# Swap by swap: a nanobody against a Balneatrix alpica cupin

The target is a cupin domain-containing protein from Balneatrix alpica.

Target sequence: MPKTIADLVSFADASTPASIDFPKPERLVKGNPQRTTWNHYSDSQERFHSGVWECEPGAWEVYYDENEDEFCYIVEGRFRLHDQQGQYKEFQAGDAFVIPGGFCGVWETLEKVKKLYVIASKA

Starting nanobody, numbered sequentially along the chain: QVQLVETGGGLVQAGGSLRLSCAASGNIFGISKMGWFRQAPGKQRELVAAITPVLEPMYADSVKGRFTISRDNTKGSVYLQMNSLKPEDTAVYYCAAFRPVSRDRNDVYWGRGTQVTVSS

Folding the sequences together gives this model.
Amino acid sequence: MPKTIADLVSFADASTPASIDFPKPERLVKGNPQRTTWNHYSDSQERFHSGVWECEPGAWEVYYDENEDEFCYIVEGRFRLHDQQGQYKEFQAGDAFVIPGGFCGVWETLEKVKKLYVIASKA
Amino acid sequence: QVQLVETGGGLVQAGGSLRLSCAASGNIFGISKMGWFRQAPGKQRELVAAITPVLEPMYADSVKGRFTISRDNTKGSVYLQMNSLKPEDTAVYYCAAFRPVSRDRNDVYWGRGTQVTVSS
Repeated sequence: MPKTIADLVSFADASTPASIDFPKPERLVKGNPQRTTWNHYSDSQERFHSGVWECEPGAWEVYYDENEDEFCYIVEGRFRLHDQQGQYKEFQAGDAFVIPGGFCGVWETLEKVKKLYVIASKA
Repeated sequence: QVQLVETGGGLVQAGGSLRLSCAASGNIFGISKMGWFRQAPGKQRELVAAITPVLEPMYADSVKGRFTISRDNTKGSVYLQMNSLKPEDTAVYYCAAFRPVSRDRNDVYWGRGTQVTVSS
């Protein structure tokens, strides 16, 4: 049977509960920023996830598994992604980008970020 | 596997200084954050100082201005210069190294520890 309108997942209509966490202490670089996730959709194979994420100012080490990529659209805030060589790029509201699998570095939130995301895993 | 060996501990009078060294060996590829933790008798292990390849080192409030962490990036060695030592700094000091292995998981390696005793 084909999917219908009832199967669409609208973030505006979702009743997804927030999931609140913090970077693990061993990952912290600056502060202890609270992160809040509303994961509005995951497919049945857990290979596609989409939702909303917020993060308070602070910094921690990130590792992106080689089998996954993350698309990001920034709704609010400002942050930097640093690589392990000390280079960085700054992003702000209105920016869209992809963090490819295998990226390792530091996420540094400068002003509280609100981000829409898609995380997709390879087969 | 990563092996961490601490040296430089000992007995020192209050107001004195010590320099701790941590040598890493084995498969050190992918080690990112390194640091020093300490544990006094009857207390929980606590962070003293930590350093990553980017941004400024982190310090516990109780040691800011007195302790300095530094790192030899080529060897993965880390050092802790401890100045103006106080009796409350008495503890076993442990070197730790962290390797991110997935989005949420780290491998964590600990040294055996080195005793620091500060007499009044």

All structures and binding effects below are computed predictions, and none has been measured.

## 1. L55I+D104G

Here L55I+D104G is examined, and predicted binding is greatly diminished. In the starting design, our first reference, binder Leu55 in CDR2 rests against target Val29 and Glu108, while binder Asp104 in CDR3 has a backbone hydrogen bond with target Lys24. The variant cannot be placed reliably on the target, and the blame cannot be divided between the swaps.

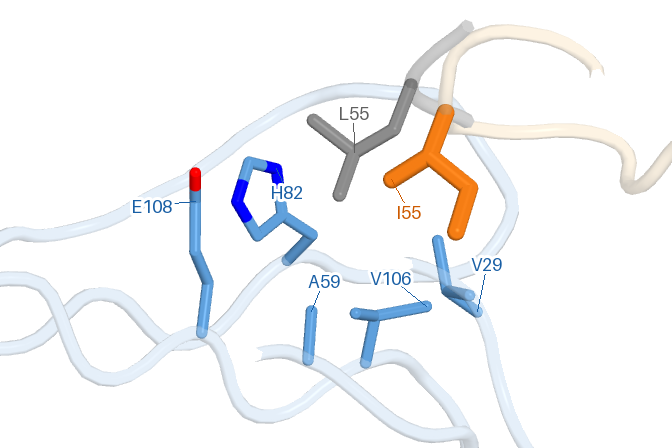
L55I overlaid on the reference pose, with the old side chain gray, the new one orange, and target residues including Val29 and Glu108 blue. In every panel, a dashed line is a polar contact in that particular model; some don't hold up in repeat predictions, and the text doesn't count them.

## 2. K33R

Bearing K33R, the binder is predicted to bind far less strongly. Its Lys33, in CDR1, hydrogen bonds to the backbone of target Pro25 and Leu28 and lies against Glu26. Arginine keeps the charge but yields no dependable binding geometry, which suggests that its broad guanidinium group fits poorly where lysine's compact tip sits.

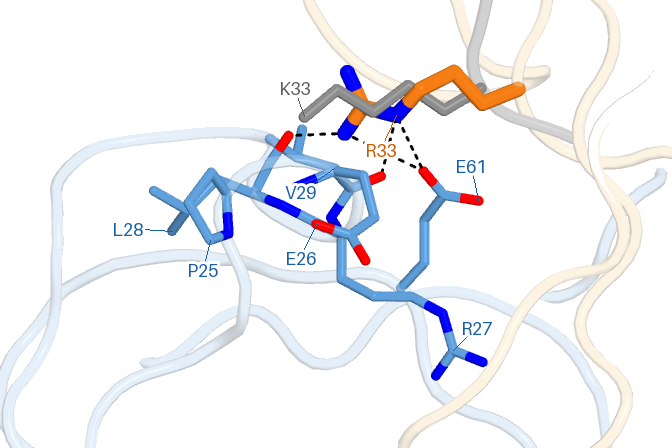
K33R beside target Pro25, Glu26 and Leu28.

## 3. L55R

According to the structural model, L55R sharply decreases binding. The new complex is too uncertain to interpret, but a long, charged side chain is plausibly a poor replacement for leucine against target Val29, even with the target's acidic Glu108 nearby.

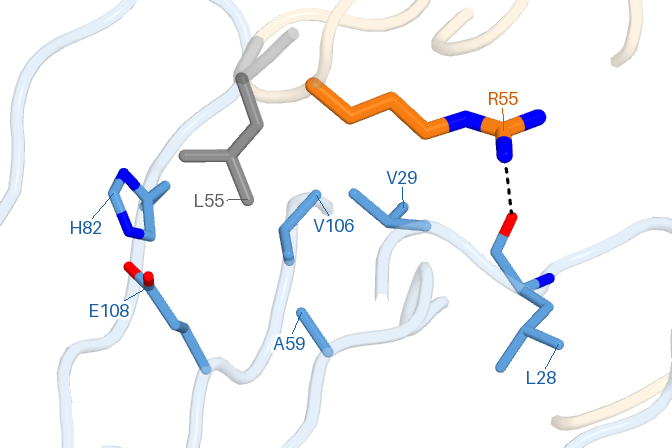
L55R among target Val29, His82, Val106 and Glu108.

## 4. R103G

Predicted affinity following R103G turns out much lower. Binder Arg103 forms a salt bridge with target Glu68, leans on Tyr64, and has backbone hydrogen bonds with Arg27 and Asp65. Glycine cannot supply the side-chain contacts and may also loosen CDR3, though no trustworthy pose is available to confirm this.

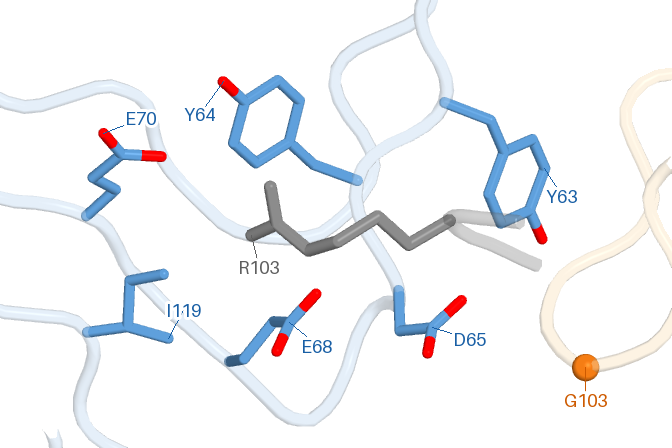
R103G overlaid on the reference pose, near target Tyr64, Asp65 and Glu68.

## 5. V54H+R103K

This step examines V54H+R103K, which strongly diminishes modelled binding and leaves the binder's placement unclear. In the reference, binder Val54 sits against target His82 and Val106. Histidine may crowd that spot, or lysine may fail to reproduce arginine's bridge to target Glu68. Either swap, or both, could be responsible.

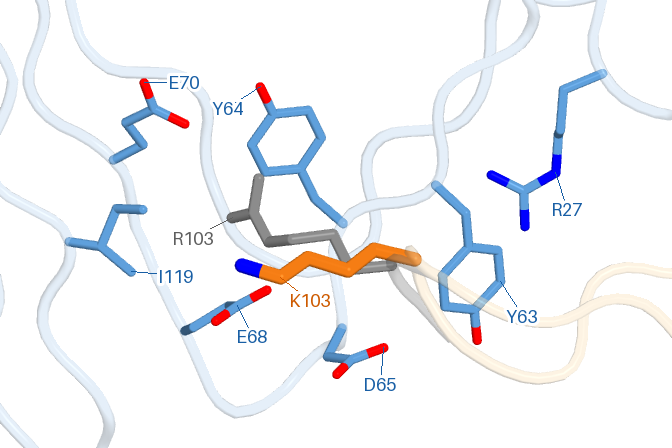
R103K overlaid on the reference pose, near target Arg27, Tyr64, Asp65 and Glu68.

## 6. L55F+P100I

Carrying L55F+P100I, the binder is expected to bind about as strongly as before. Its Phe55 keeps target Val29 and Glu108 and also reaches Lys30, Ala59, His82 and Val106. Binder Ile100 adds target Glu61 to proline's partners, Arg27 and Tyr63.

Meanwhile, binder Val54 gives up target His82 and Val106 for Gly86, so part of the ring's new contact is simply taken over from a neighbour. The swaps might also offset each other, and neither is kept.

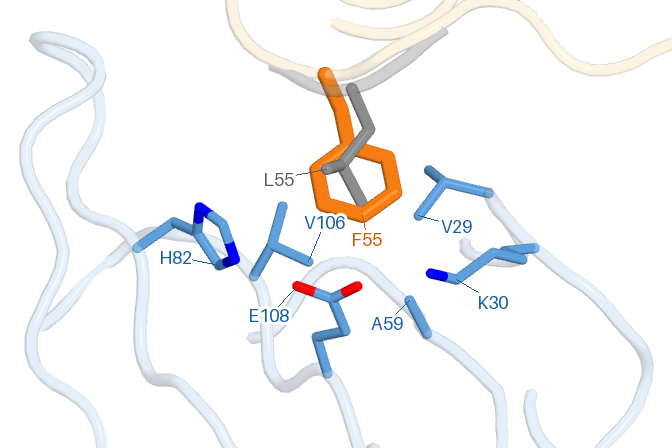
L55F among target Val29, Lys30, Ala59, His82, Val106 and Glu108.

## 7. T52I+P53N

In the model, T52I+P53N decreases binding. Binder Thr52 only grazes target Val29 and Glu61, and binder Pro53 just brushes target Gln84. Such faint contacts do not explain the loss, and the variant's pose is unreliable. A change in the shape of CDR2 is one possibility.

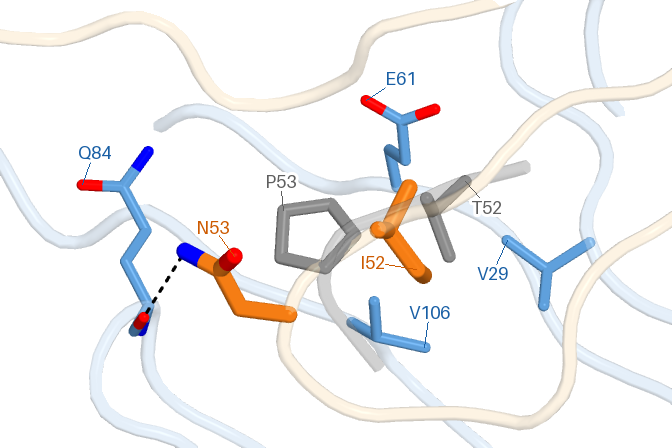
T52I+P53N near target Val29, Glu61 and Gln84.

## 8. N106D+V108L

Computed affinity after N106D+V108L is much lower, with no convincing bound arrangement. Binder Asn106 lies against target Glu26 and Arg27 and hydrogen bonds to the latter, while binder Val108 hardly reaches Glu26. A carboxylate beside that glutamate could be repelled, although the larger leucine may contribute too.

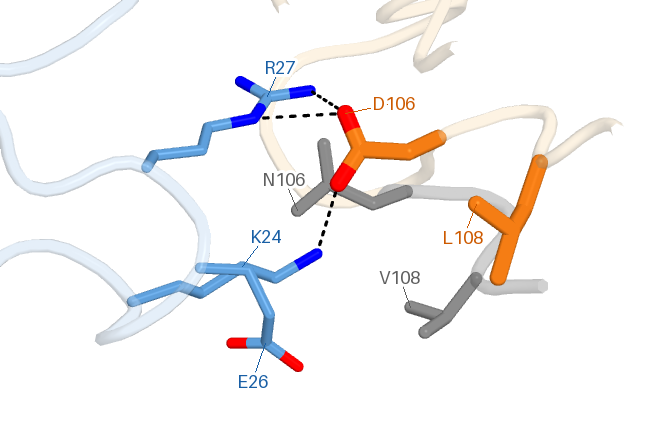
N106D+V108L beside target Lys24, Glu26 and Arg27.

## 9. R105F

Here the swap is R105F, and predicted binding is diminished. Binder Arg105 engages target Arg27 through a backbone hydrogen bond, which does not by itself explain a side-chain preference. The variant's placement is uncertain, but a hydrophobic ring may be ill suited to the charged surroundings of target Lys24 and Arg27.

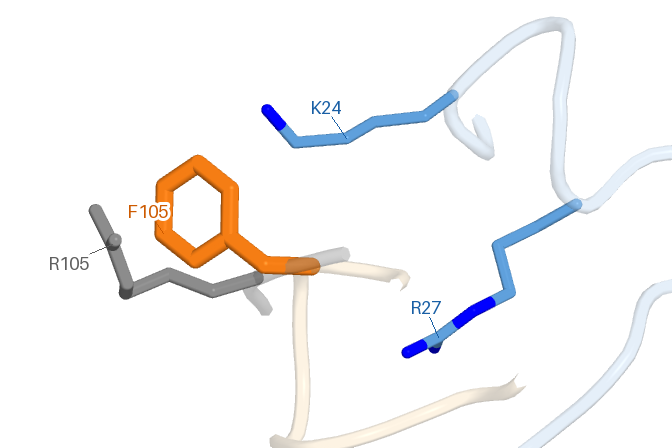
R105F near target Lys24 and Arg27.

## 10. T52Y+V101I

With T52Y+V101I, the binder is predicted to bind far more weakly. Both original residues make only glancing contact, binder Thr52 with target Val29 and Glu61, and binder Val101 with target Arg27 and Tyr63. Both swaps add bulk and no credible pose emerges, so light contact may not mean spare room.

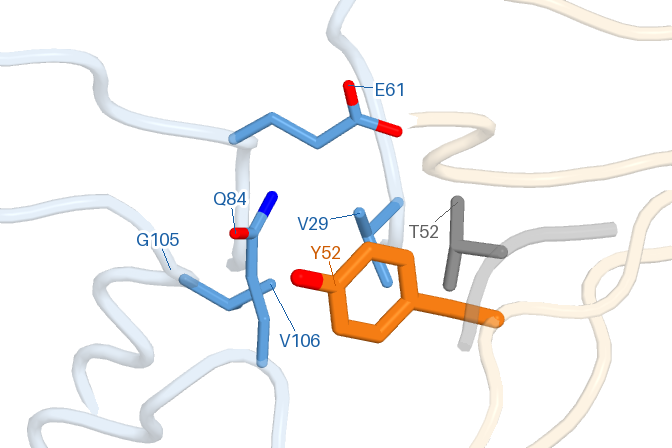
T52Y among target Val29, Glu61, Gln84 and Val106.

## 11. T52I

According to the model, T52I alone greatly decreases binding and leaves the docking unresolved. This swap is therefore enough to cause a loss, and P53N may even have softened it in step 7. Isoleucine keeps threonine's branching, so the small size or hydroxyl of binder Thr52 probably matters.

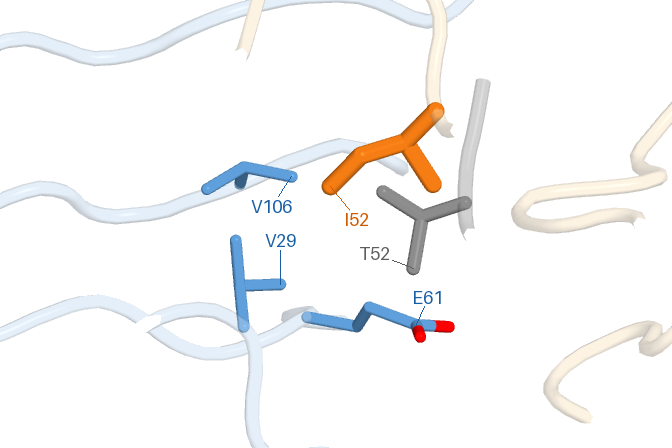
T52I near target Val29, Glu61 and Val106.

## 12. P100D

Predicted affinity following P100D comes out far lower. Binder Pro100 nestles against target Arg27 and Tyr63. Aspartate removes a ring that restrains the loop and could put negative charge near target Glu61. Either might hurt, but the modelled complex is too doubtful to say which.

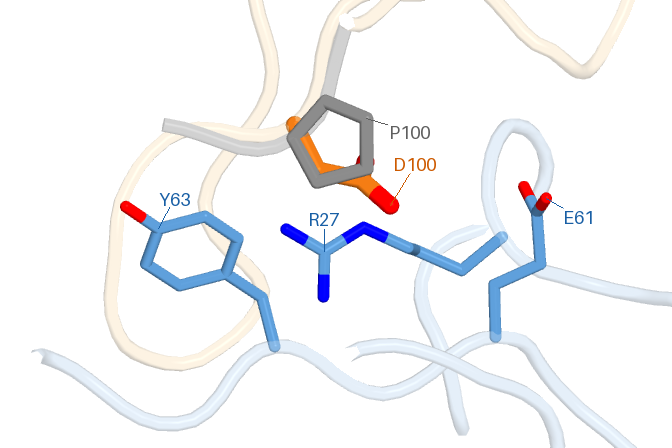
P100D overlaid on the reference pose, with target Arg27, Glu61 and Tyr63.

## 13. R105D

Here R105D is examined, and predicted binding is enhanced. Binder Asp105 retains the backbone hydrogen bond with target Arg27 and gains a salt bridge to Lys24. An acid likely complements these basic residues better than arginine does, and the loss with phenylalanine suggests that merely removing the positive charge is insufficient. This variant becomes the reference.

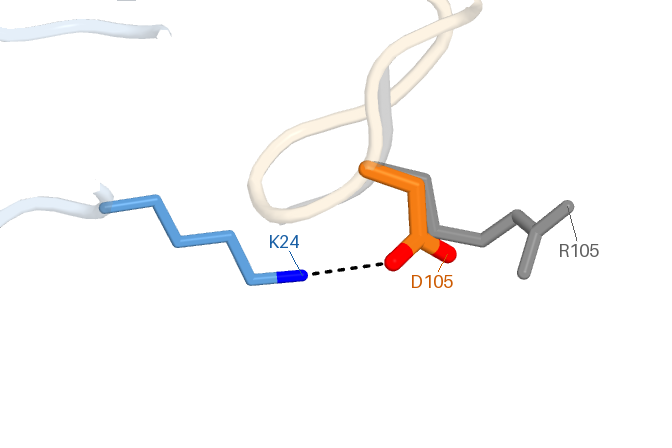
R105D beside target Lys24.

## 14. P100L

Bearing P100L, the binder is expected to bind less strongly than the new reference. Its Leu100 keeps target Arg27 and Tyr63 and adds Glu61, as isoleucine did. Elsewhere, binder Lys33 gains a hydrogen bond to the backbone of target Glu26, while binder Arg103 loses contact with target Tyr64.

Proline may help set the loop's shape. Isoleucine was tolerated in step 6, perhaps because its branching also restricts the backbone, or because L55F compensated.

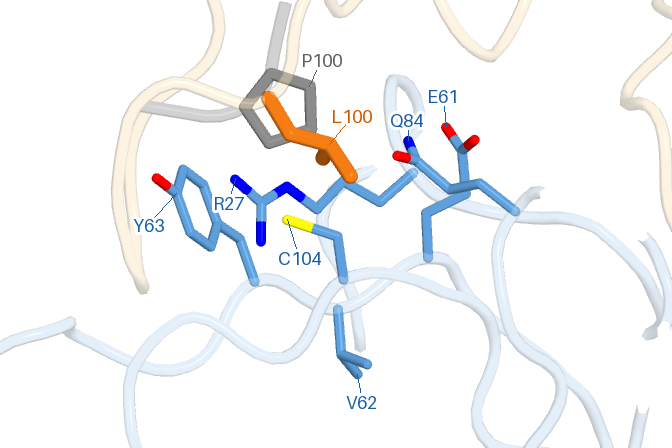
P100L among target Arg27, Glu61 and Tyr63.

## 15. S102N+N106T

According to the structural model, S102N+N106T greatly increases binding. Binder Asn102 keeps serine's backbone hydrogen bond with target Arg27. Binder Thr106 still hydrogen bonds to Arg27, but rests against target Glu26, whereas the reference's asparagine rested against Arg27. Binder Asp105 loses its salt bridge to target Lys24.

These contacts do not account for so large a gain, and neither swap can be credited alone. Both join R105D in the new reference.

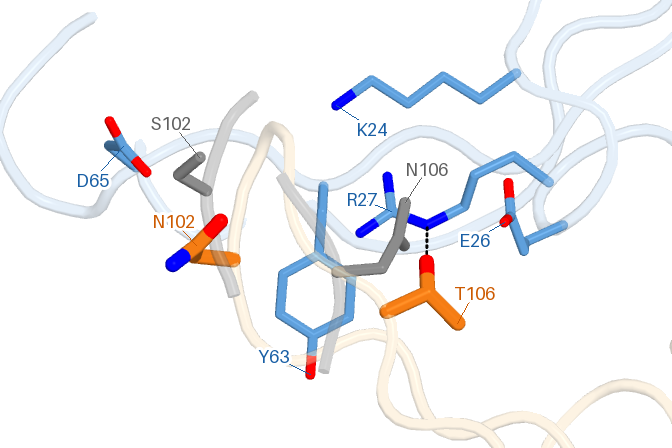
S102N+N106T with target Lys24, Glu26, Arg27, Tyr63 and Asp65.

## 16. K33N+N102P

Modelled affinity after K33N+N102P turns out much lower, with no well-defined complex. Asparagine is probably too short to replace binder Lys33 at the backbone of target Pro25 and Leu28. Proline lacks an amide hydrogen and could distort the stretch where binder Asn102 bonds with target Arg27. The two effects cannot be separated.

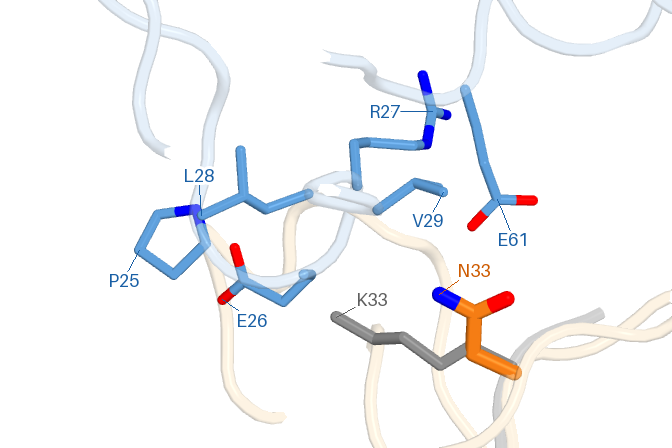
K33N overlaid on the reference pose, near target Pro25, Glu26 and Leu28.

## 17. F98H+D104E

This step examines F98H+D104E, which greatly diminishes predicted binding. Binder His98 touches target Glu26 as phenylalanine did, and binder Glu104 preserves the backbone hydrogen bond with target Lys24. The contacts leave the loss unexplained, so keeping the same partners is no assurance that a pair of swaps is harmless.

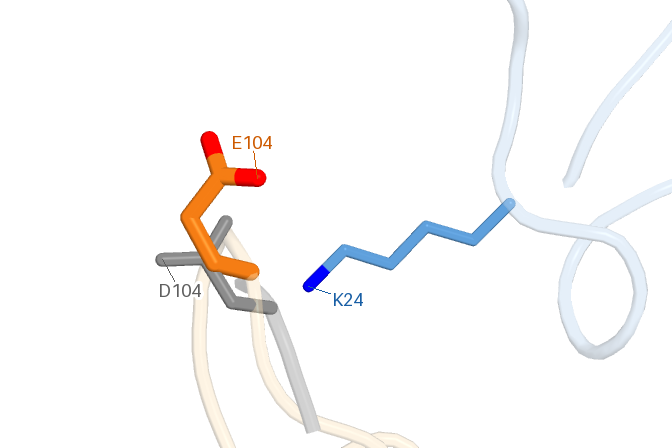
D104E beside target Lys24.

## 18. T106I

Carrying T106I, the binder is predicted to bind far less strongly. Its Ile106 touches target Lys24, Glu26 and Arg27 but loses threonine's hydrogen bond to Arg27, and binder Pro100 also slips away from that arginine. The polar interaction appears to be worth more here than extra nonpolar surface.

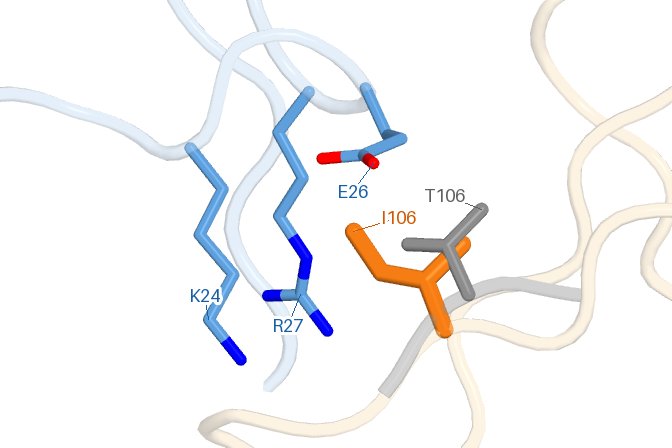
T106I with target Lys24, Glu26 and Arg27.

## What this target wants

The best design is the reference from step 15, S102N+R105D+N106T. It is predicted to bind far better than the start, with moderate confidence in the modelled interface.

Final sequence: QVQLVETGGGLVQAGGSLRLSCAASGNIFGISKMGWFRQAPGKQRELVAAITPVLEPMYADSVKGRFTISRDNTKGSVYLQMNSLKPEDTAVYYCAAFRPVNRDDTDVYWGRGTQVTVSS

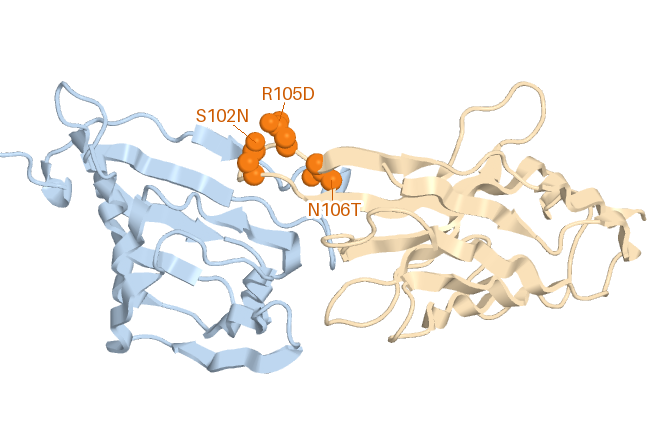
The final complex, with the target pale blue, the binder pale orange, and side chains that differ from the start as orange spheres.

The predictions favor a binder that grips the target from Lys24 to Val29, with CDR3 hydrogen bonds converging on Arg27. On the binder, that means an acidic residue at 105 and a small, neutral hydrogen-bonding side chain at 106, best seen as Thr106 together with Asn102. They also favor keeping binder Lys33 for the target backbone, Arg103 for target Glu68, and Pro100 against target Arg27 and Tyr63. Binder Phe98 and Asp104 are sensible to retain, although they were changed only in paired swaps. Binder Ser32 hydrogen bonds to target Glu61 but was never varied.

In CDR2, the predictions favor a small Thr52 and nonpolar side chains at 54 and 55, covering target Val29, His82 and Val106, with the untested binder Met58 alongside. They argue against added bulk at binder position 52, arginine at 33 or 55, aspartate or leucine at 100, glycine at 103, and large hydrophobic side chains at 105 or 106.